Reshaping a nanobody against an ESAT-6-like protein

A lone arginine stands out on this helical site of the ESAT-6-like protein from Mycolicibacterium, where most charged side chains are acidic and alanines and threonines fill much of the space between. Our binder is a nanobody. Every structure and binding effect here comes from computation, and none has been measured.

Target sequence: MVDNSLRVNPDALVDGAQQLKNTHEELTALLTKVAAGQDSLRAVWTGSAASRANSNWSTLHDAFTAHIDQLADHAQDLHTAATAYRDRDQQSQAALDQQM

Starting nanobody: QVQLQESGGGLVQAGGSLRLSCAVSGITRSPSLMYWYRQAPGKQRELVAIISIFGSANYADSAKGRFTISRDNTKNTVYLQMDNLKPEDTAVYYCNAIANRRSYWGQGTQVTVSS

Modelled complex:
């Protein structure tokens, strides 16, 4: 029998998913600090140039959070994959044990 | 398609409380991040709070200790509990959600705090 499956360590997938979750939380906290800094700048900077800078900041903020969203999606996908691989390993081990 | 609907705004006296809700529809995955922003008359929109799909909450300084963000992922709904309200909290409050690497905004709900 030829195993065409990827050889994957489910525990490594869970560890990777946790690292992505931790990074997502760190970036979210950083985004909050950067937003506070932008609010402080807005308090002392006025006029049409300041209005354009605030609009550009909102665009960058949204783009940055869209990339953070990709991390959350990937972490969930890794966790789902790890669960599926563990279920297959347990089924295969149970079949082998019954043969013995 | 994707729609965000805020509710729960209104008129309240200083020291009072309100709970805002924002329901997200038309999506296939729960939003990774959900936000509350606010915009007072004559001011730029500012961040109030962020909550992640993992439950981690972050607050702007103006909201810390008085506001609590929470979410129900089975309903794709985010909440903002606002306590000890002050006249400077008067603003239109906007919900913002990030899903499928896109940003979506609601139409806003008015909060008015009288002294």
């Amino acid at each position: 029998m030829v195993d065409n499956s990827l050889r994957v360590n489910p525990d490594a997938l869970v560890d990777g998913a946790q690292q992505l979750k931790n990074t997502h939380e760190e970036l979210t906290a950083l985004l909050t600090k950067v937003a506070a800094g932008q609010d402080s700048l807005r308090a002392v900077w006025t006029g049409s140039a300041a209005s354009r800078a605030n609009s550009n900041w909102s665009t960058l903020h949204d783009a940055f959070t869209a990339h953070i969203d990709q991390l959350a999606d990937h972490a969930q996908d890794l966790h789902t994959a790890a669960t599926a691989y563990r279920d297959r390993d347990q089924q295969s081990q149970a079949a082998l044990d019954q043969q013995m | 398609q994707v729609q965000l609907q805020e509710s729960g705004g209104g008129l309240v006296q200083a020291g009072g409380s309100l709970r805002l809700s924002c329901a997200v529809s038309g999506i296939t995955r729960s939003p990774s991040l959900m936000y509350w922003y606010r915009q007072a008359p004559g001011k730029q929109r500012e961040l109030v709070a962020i909550i992640s799909i993992f439950g981690s909450a972050n607050y702007a300084d103006s909201a810390k200790g008085r506001f609590t963000i929470s979410r129900d992922n089975t309903k794709n709904t985010v909440y903002l509990q606002m306590d000890n309200l002050k006249p400077e909290d008067t603003a239109v409050y906007y919900c913002n959600a990030i899903a499928n690497r896109r940003s979506y905004w609601g139409q806003g709900t008015q909060v008015t705090v009288s002294s």

Residues are numbered sequentially along each chain, not by an antibody scheme. Every substitution is in the binder, and each design is built on the running best and compared with it. We begin with a nanobody that has no reliable modelled position on the target.

Problem: Is Ser32Tyr with Ile98Tyr predicted to improve on the running best?

Solution: No, it is a step backward. These put aromatic rings into CDR1 and CDR3, but neither design docks convincingly, so contacts cannot explain the difference.

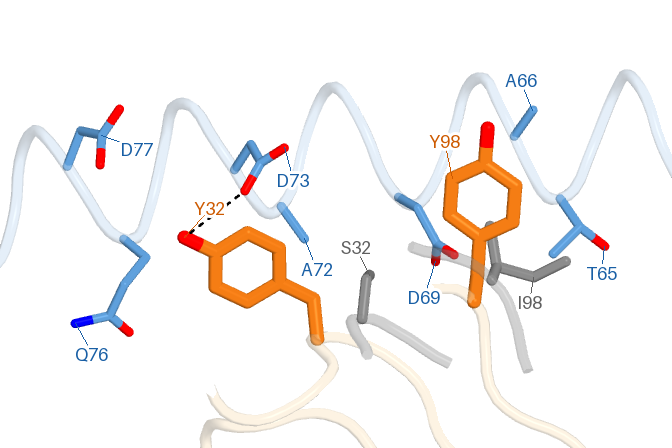
Ser32Tyr and Ile98Tyr near target Thr65, Asp69 and Asp73, with old side chains gray, new ones orange and target residues blue. These views use one predicted model apiece and draw its polar contacts as dashes; the discussion ignores those that don't recur across predictions.

Problem: Is the predicted effect of Ser52Lys, Phe54Met and Ser56Ala enhancing, neutral or detrimental?

Solution: Detrimental. This CDR2 gains a charge and loses a ring, and its placement remains too uncertain to say why it fares worse. The starting design stays.

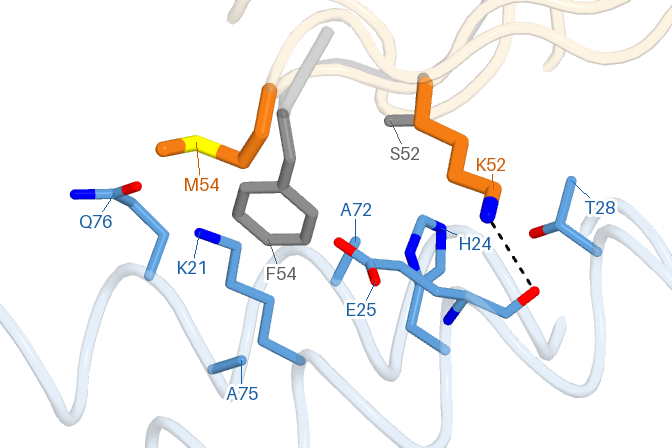
Phe54Met and Ser52Lys near target Lys21, His24 and Glu25.

Problem: Ser56Gly with Ser103Gly: keep or toss?

Solution: Keep; predicted binding improves, making this the running best. A defined pose appears, with the backbone of Gly56 in CDR2 hydrogen bonding to target Glu25. Gly103 in CDR3 makes no lasting contact. Glycine permits unusual backbone angles, which may help either loop settle.

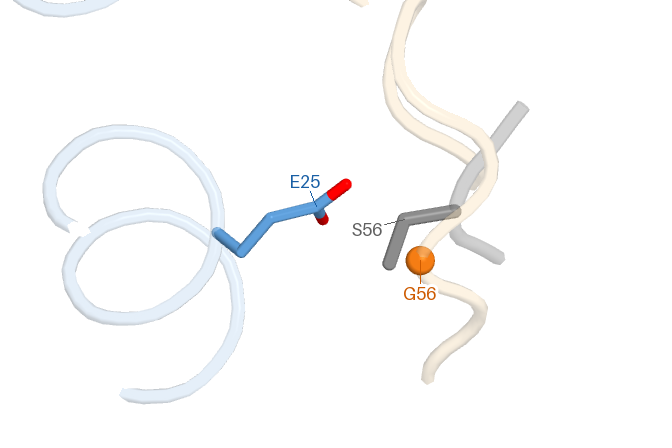
Ser56Gly beside target Glu25.

Problem: How would you describe the predicted impact of Leu33Phe, Ile53Ala and Arg101Thr?

Solution: Strongly negative. Leu33 in CDR1 had rested against target Thr28 and Ile68, while Ile53 only grazed the surface. Arg101 lay against target Ala66 and Gln70, its backbone bonded to Asp69. The pose is now uncertain; crowding at 33 is one possible cause.

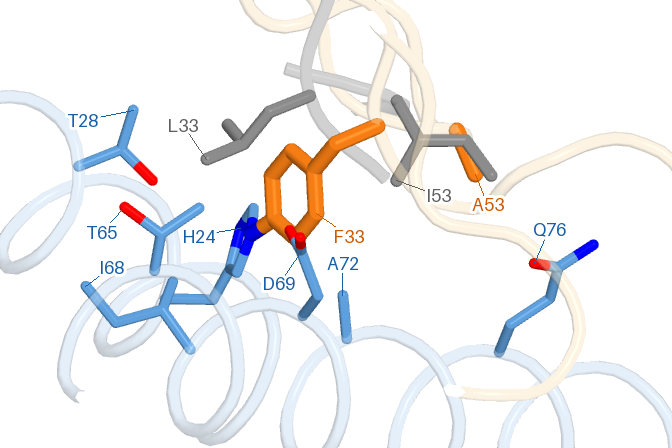
Leu33Phe and Ile53Ala near target His24, Thr28, Ile68 and Ala72.

Problem: Do Phe54Tyr, Asn58Gln and Arg101Gly affect predicted binding?

Solution: They don't appear to, so the running best stays. Tyr54 keeps the ring against target Lys21, His24 and Glu25 but leaves Ala72. Gln58 covers target Ala29 and Thr32 as asparagine did, while Gly101 gives up most of arginine's contact. Binder Arg29, Ser32 and Tyr35 gain hydrogen bonds, perhaps offsetting this and the lost Ile50 packing and Gly56 bond.

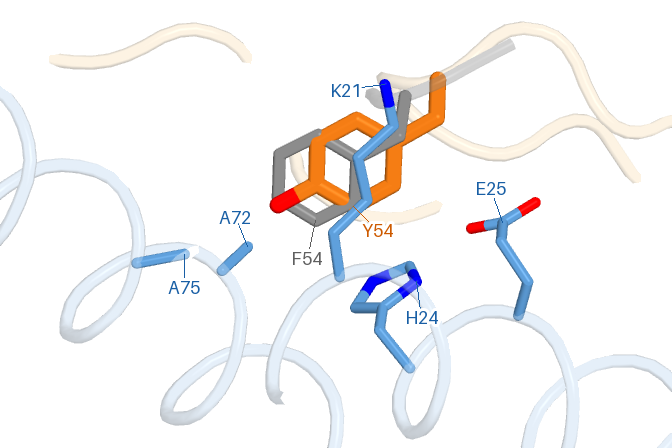
Phe54Tyr near target Lys21, His24 and Glu25.

Problem: Is predicted binding worse or better with Arg29Gln, Gly56His and Asn58Leu?

Solution: Much worse, with no dependable pose. Arg29 had formed salt bridges with target Asp73 and Asp77, which neutral glutamine cannot do. The design also adds bulk where Gly56 met target Glu25 and replaces polar Asn58, so blame is hard to assign.

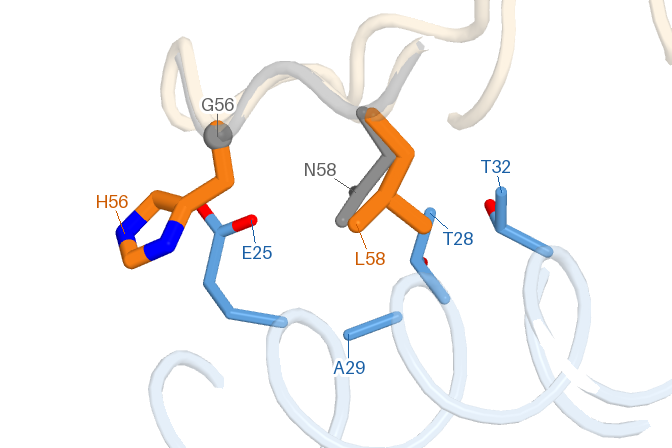
Asn58Leu and Gly56His laid onto the earlier pose, near target Glu25, Ala29 and Thr32.

Problem: Are Ser32Leu and Phe54Leu predicted to beat the running best?

Solution: No, they are a long step backward, and docking becomes unreliable. Ser32 had hydrogen bonded to target Asp69, and leucine has no hydroxyl to offer. Leu54 also lacks the flat ring that spanned target Lys21, His24, Glu25 and Ala72. Either loss could matter.

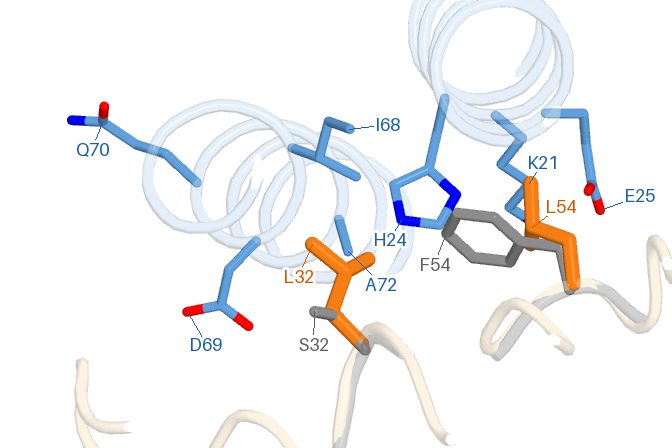
Phe54Leu and Ser32Leu laid onto the earlier pose, near target His24 and Asp69.

Problem: How do Phe54Leu, Tyr59Phe and Ile98Tyr classify for predicted affinity?

Solution: Highly detrimental, leaving no clear pose. Tyr59 only brushed target Thr32, so its hydroxyl seems the least likely culprit. More suspect are the missing ring at 54 and the larger side chain where Ile98 fitted against target Thr65 and Asp69.

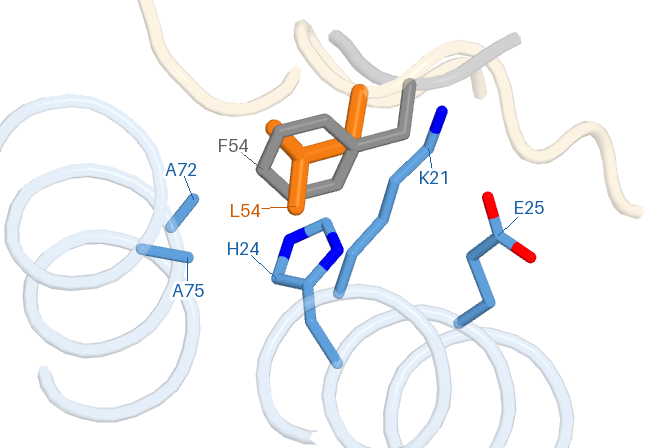
Phe54Leu near target Lys21, His24 and Ala72.

Problem: Ser52Gln with Ile98Trp: keep or toss?

Solution: Toss; predicted binding worsens sharply and the model cannot place the binder. Ser52 had hydrogen bonded to target Glu25, and Ile98 sat against the helix at target Thr65. Both replacements are larger, suggesting that at least one position lacks room.

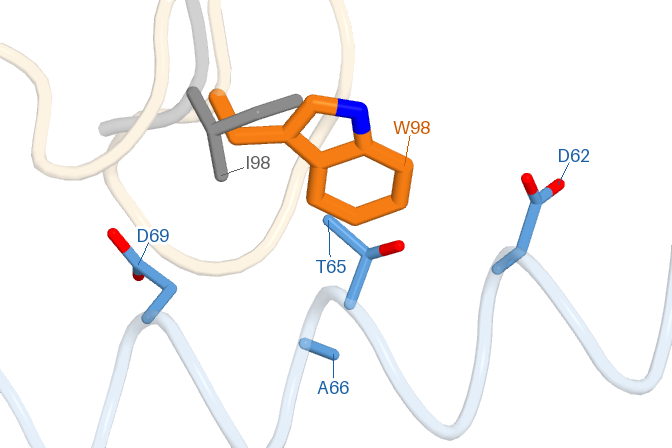
Ile98Trp near target Thr65, Ala66 and Asp69.

Problem: What is the predicted impact of Ser52Asn with Arg101Ser?

Solution: Very negative, again without a settled pose. Asparagine may not reproduce serine's short link to target Glu25, and Ser101 has less reach toward target Ala66 and Gln70. Since an earlier design tolerated Gly101, suspicion leans toward position 52.

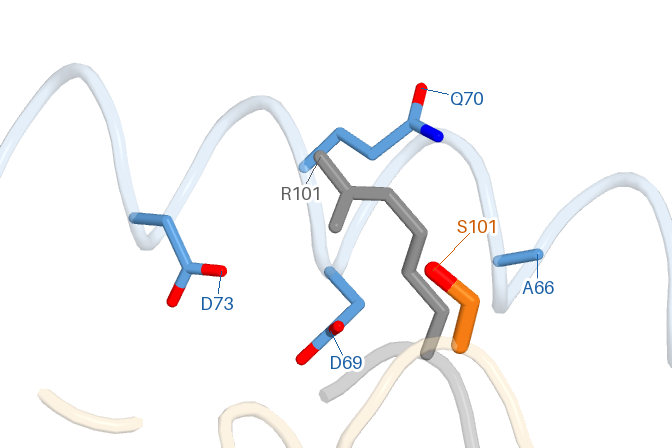
Arg101Ser near target Ala66, Asp69 and Gln70.

Problem: Do Ser52Gly, Ile53Met and Arg101Glu change predicted binding?

Solution: They seem to: it improves greatly, and this becomes the running best. Gly52 gives up the bond to target Glu25 and lightly touches His24 and Thr28. Met53 settles on target Ala72, which isoleucine only grazed. Glu101 retains arginine's packing and backbone bond and adds a hydrogen bond to target Gln70.

Elsewhere, binder Leu33 reaches target Thr65, binder Tyr35 bonds to target His61, and binder Phe54 meets target Ala75, though Ile50 leaves target Thr28. Removing the side chain at 52 may let the binder seat better, but no substitution is isolated.

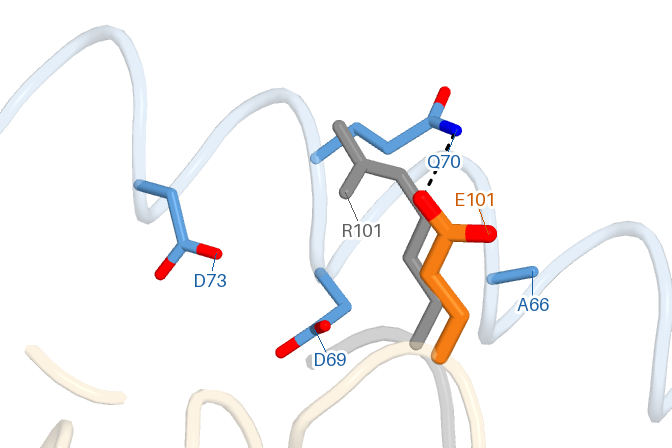
Arg101Glu near target Ala66, Asp69, Gln70 and Asp73.

Problem: Is predicted binding worse or better with Tyr35Ile and Gly56Asp?

Solution: Far worse. Ile35 cannot make tyrosine's hydrogen bond to target His61, and Asp56 puts a negative charge against target Glu25, where glycine offered a backbone bond. Binder Tyr37 picks up the bond to His61, but the framework shifts, bringing binder Glu46 close to target Asp39. Repulsion plausibly contributes at both spots.

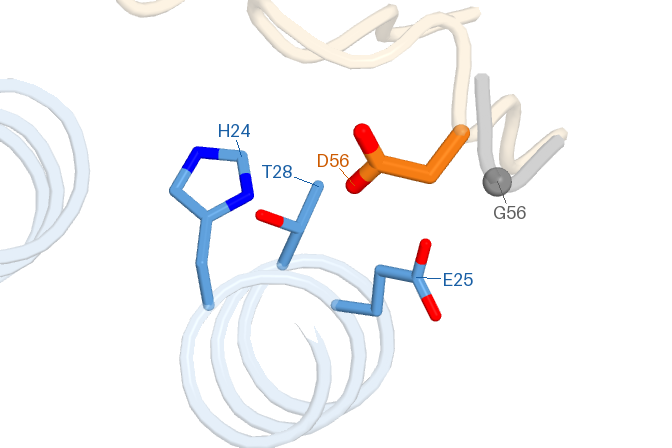
Gly56Asp near target His24, Glu25 and Thr28.

Problem: Is Asn58Lys with Tyr59Asp a predicted improvement on the running best?

Solution: No, a major setback. Lys58 keeps asparagine's contact with target Thr32 but loses Ala29, and Asp59 lacks even tyrosine's light touch. Binder Leu47 also slips off target Thr32. Charges may suit this neutral patch poorly, though these modest changes hardly explain so large a drop.

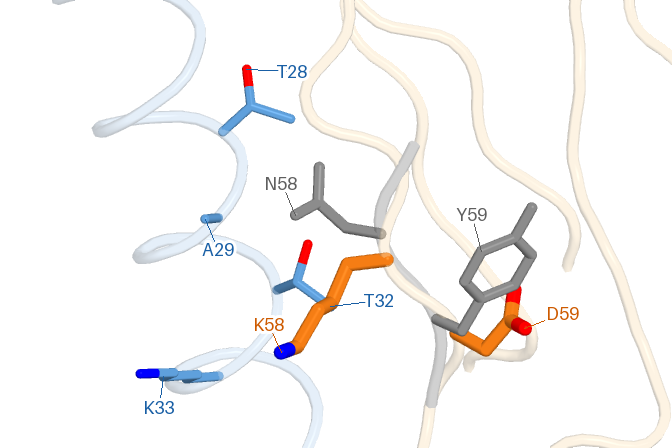
Asn58Lys and Tyr59Asp near target Ala29, Thr32 and Lys33.

Problem: Are Tyr35Ala and Gly52Phe predicted to be enhancing, neutral or detrimental?

Solution: Severely detrimental, and the pose becomes doubtful. Alanine cannot bond to target His61 as tyrosine did, and phenylalanine needs space where Gly52 skimmed target His24 and Thr28. Every design with something larger than serine at 52 has lost ground, consistent with a tight gap.

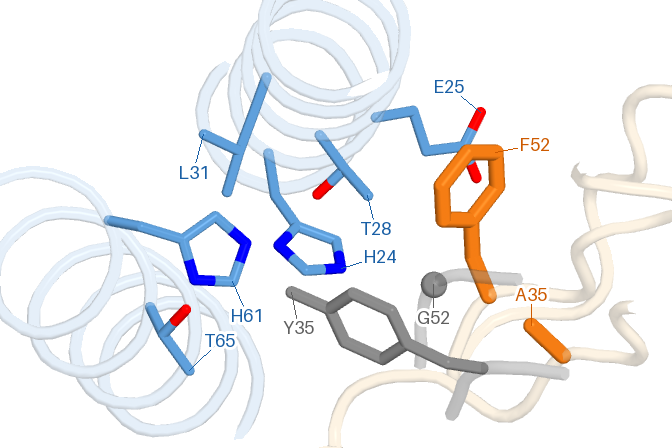
Gly52Phe and Tyr35Ala near target His24, Thr28 and His61.

Problem: Met53Val with Glu101Arg: keep or toss?

Solution: Keep; predicted binding improves, giving a new running best. Val53 trades methionine's packing on target Ala72 for light contact, while neighboring Phe54 gains target Gln76. Arg101 keeps the packing and backbone bond, and exchanges glutamate's hydrogen bond to target Gln70 for salt bridges with Asp69 and Asp73. Charge pairing is a plausible benefit, although arginine lacked these bridges in the earlier pose and valine may also contribute.

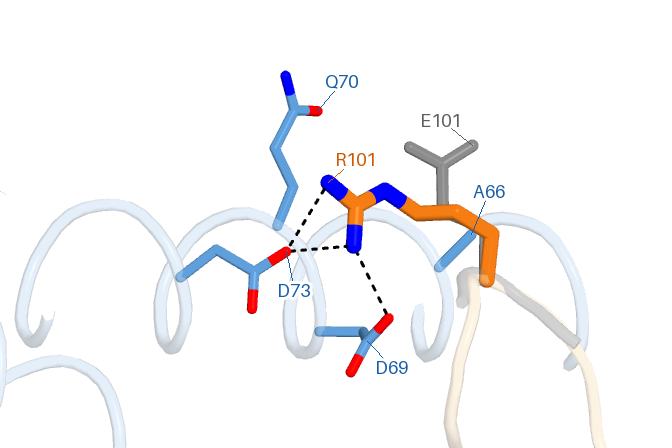
Glu101Arg near target Asp69, Gln70 and Asp73.

Problem: How would you describe the predicted impact of Leu33His with Phe54Tyr?

Solution: Strongly negative, with no trustworthy pose. Histidine brings a polar ring where Leu33 nestled among target Thr28, Thr65 and Ile68. Phe54 had covered target Lys21, His24, Ala72, Ala75 and Gln76. Tyr54 was tolerated before, pointing toward His33, though its surroundings have since changed.

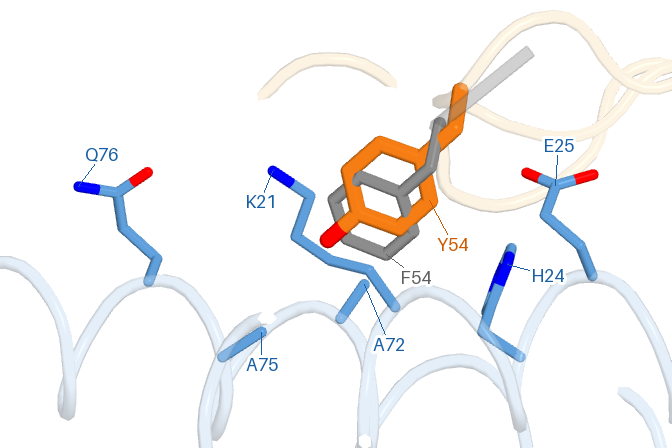
Phe54Tyr near target His24, Ala72, Ala75 and Gln76.

Problem: Do Leu33His and Val53Thr affect predicted binding?

Solution: They seem to: it weakens greatly, and the placement is again uncertain. Threonine is about the size of valine, which only skimmed target His24, Ala72 and Gln76. The likelier cause is losing leucine's nonpolar fit against target Ile68, as both His33 designs fare badly.

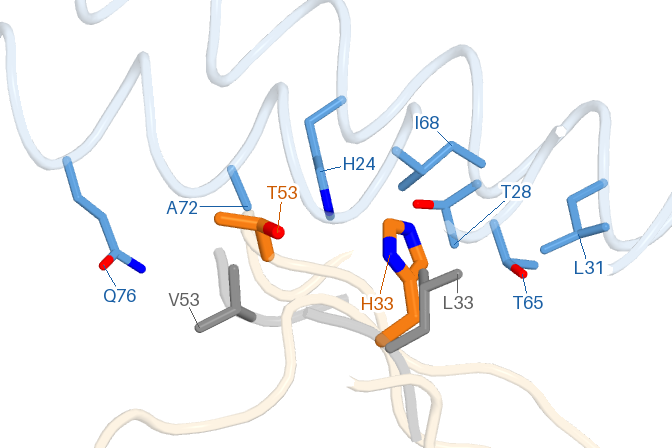
Leu33His and Val53Thr laid onto the earlier pose, near target Thr28, Ile68 and Ala72.

The best design overall carries Ser52Gly, Ile53Val, Ser56Gly and Ser103Gly, with Arg101 restored. It has a confidently modelled interface and is predicted to bind far better than the start.

Its sequence: QVQLQESGGGLVQAGGSLRLSCAVSGITRSPSLMYWYRQAPGKQRELVAIIGVFGGANYADSAKGRFTISRDNTKNTVYLQMDNLKPEDTAVYYCNAIANRRGYWGQGTQVTVSS

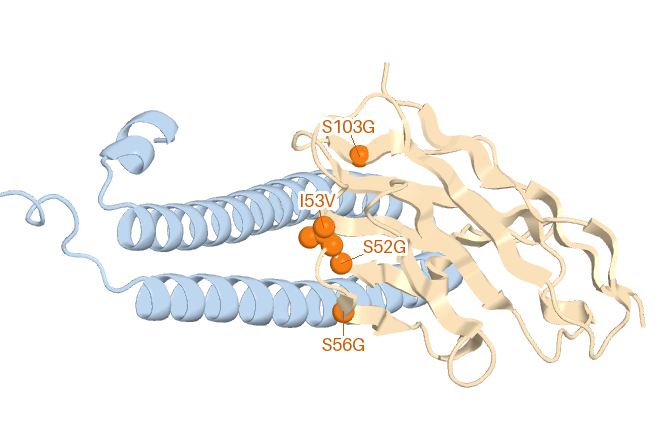
The final complex, with the target pale blue, the binder pale orange and side chains that differ from the start as orange spheres.

So what does this target want? The predictions favor positive charge facing its aspartates: binder Arg29 pairs with target Asp73 and Asp77, and Arg101 with Asp69 and Asp73, although 101 can accept other residues. Target Asp69 also takes hydrogen bonds from binder Ser32 and the backbone at 100 and 101. Binder Tyr35 bonds to target His61, and the framework backbone at 45 and 47 holds target Arg42 and Asp39.

Across the middle, they favor aliphatic side chains at binder 33, 47, 50 and 98, an aromatic ring at 54, and a neutral amide at 58. CDR2 does best with glycine at 52 and 56 and a modest nonpolar residue at 53.

Because substitutions always came in groups, the warnings are inferences. The predictions disfavor bulk at 52 and 56, rings at 33 and 98, losing the tyrosine at 35, and an acid pressed against target Glu25.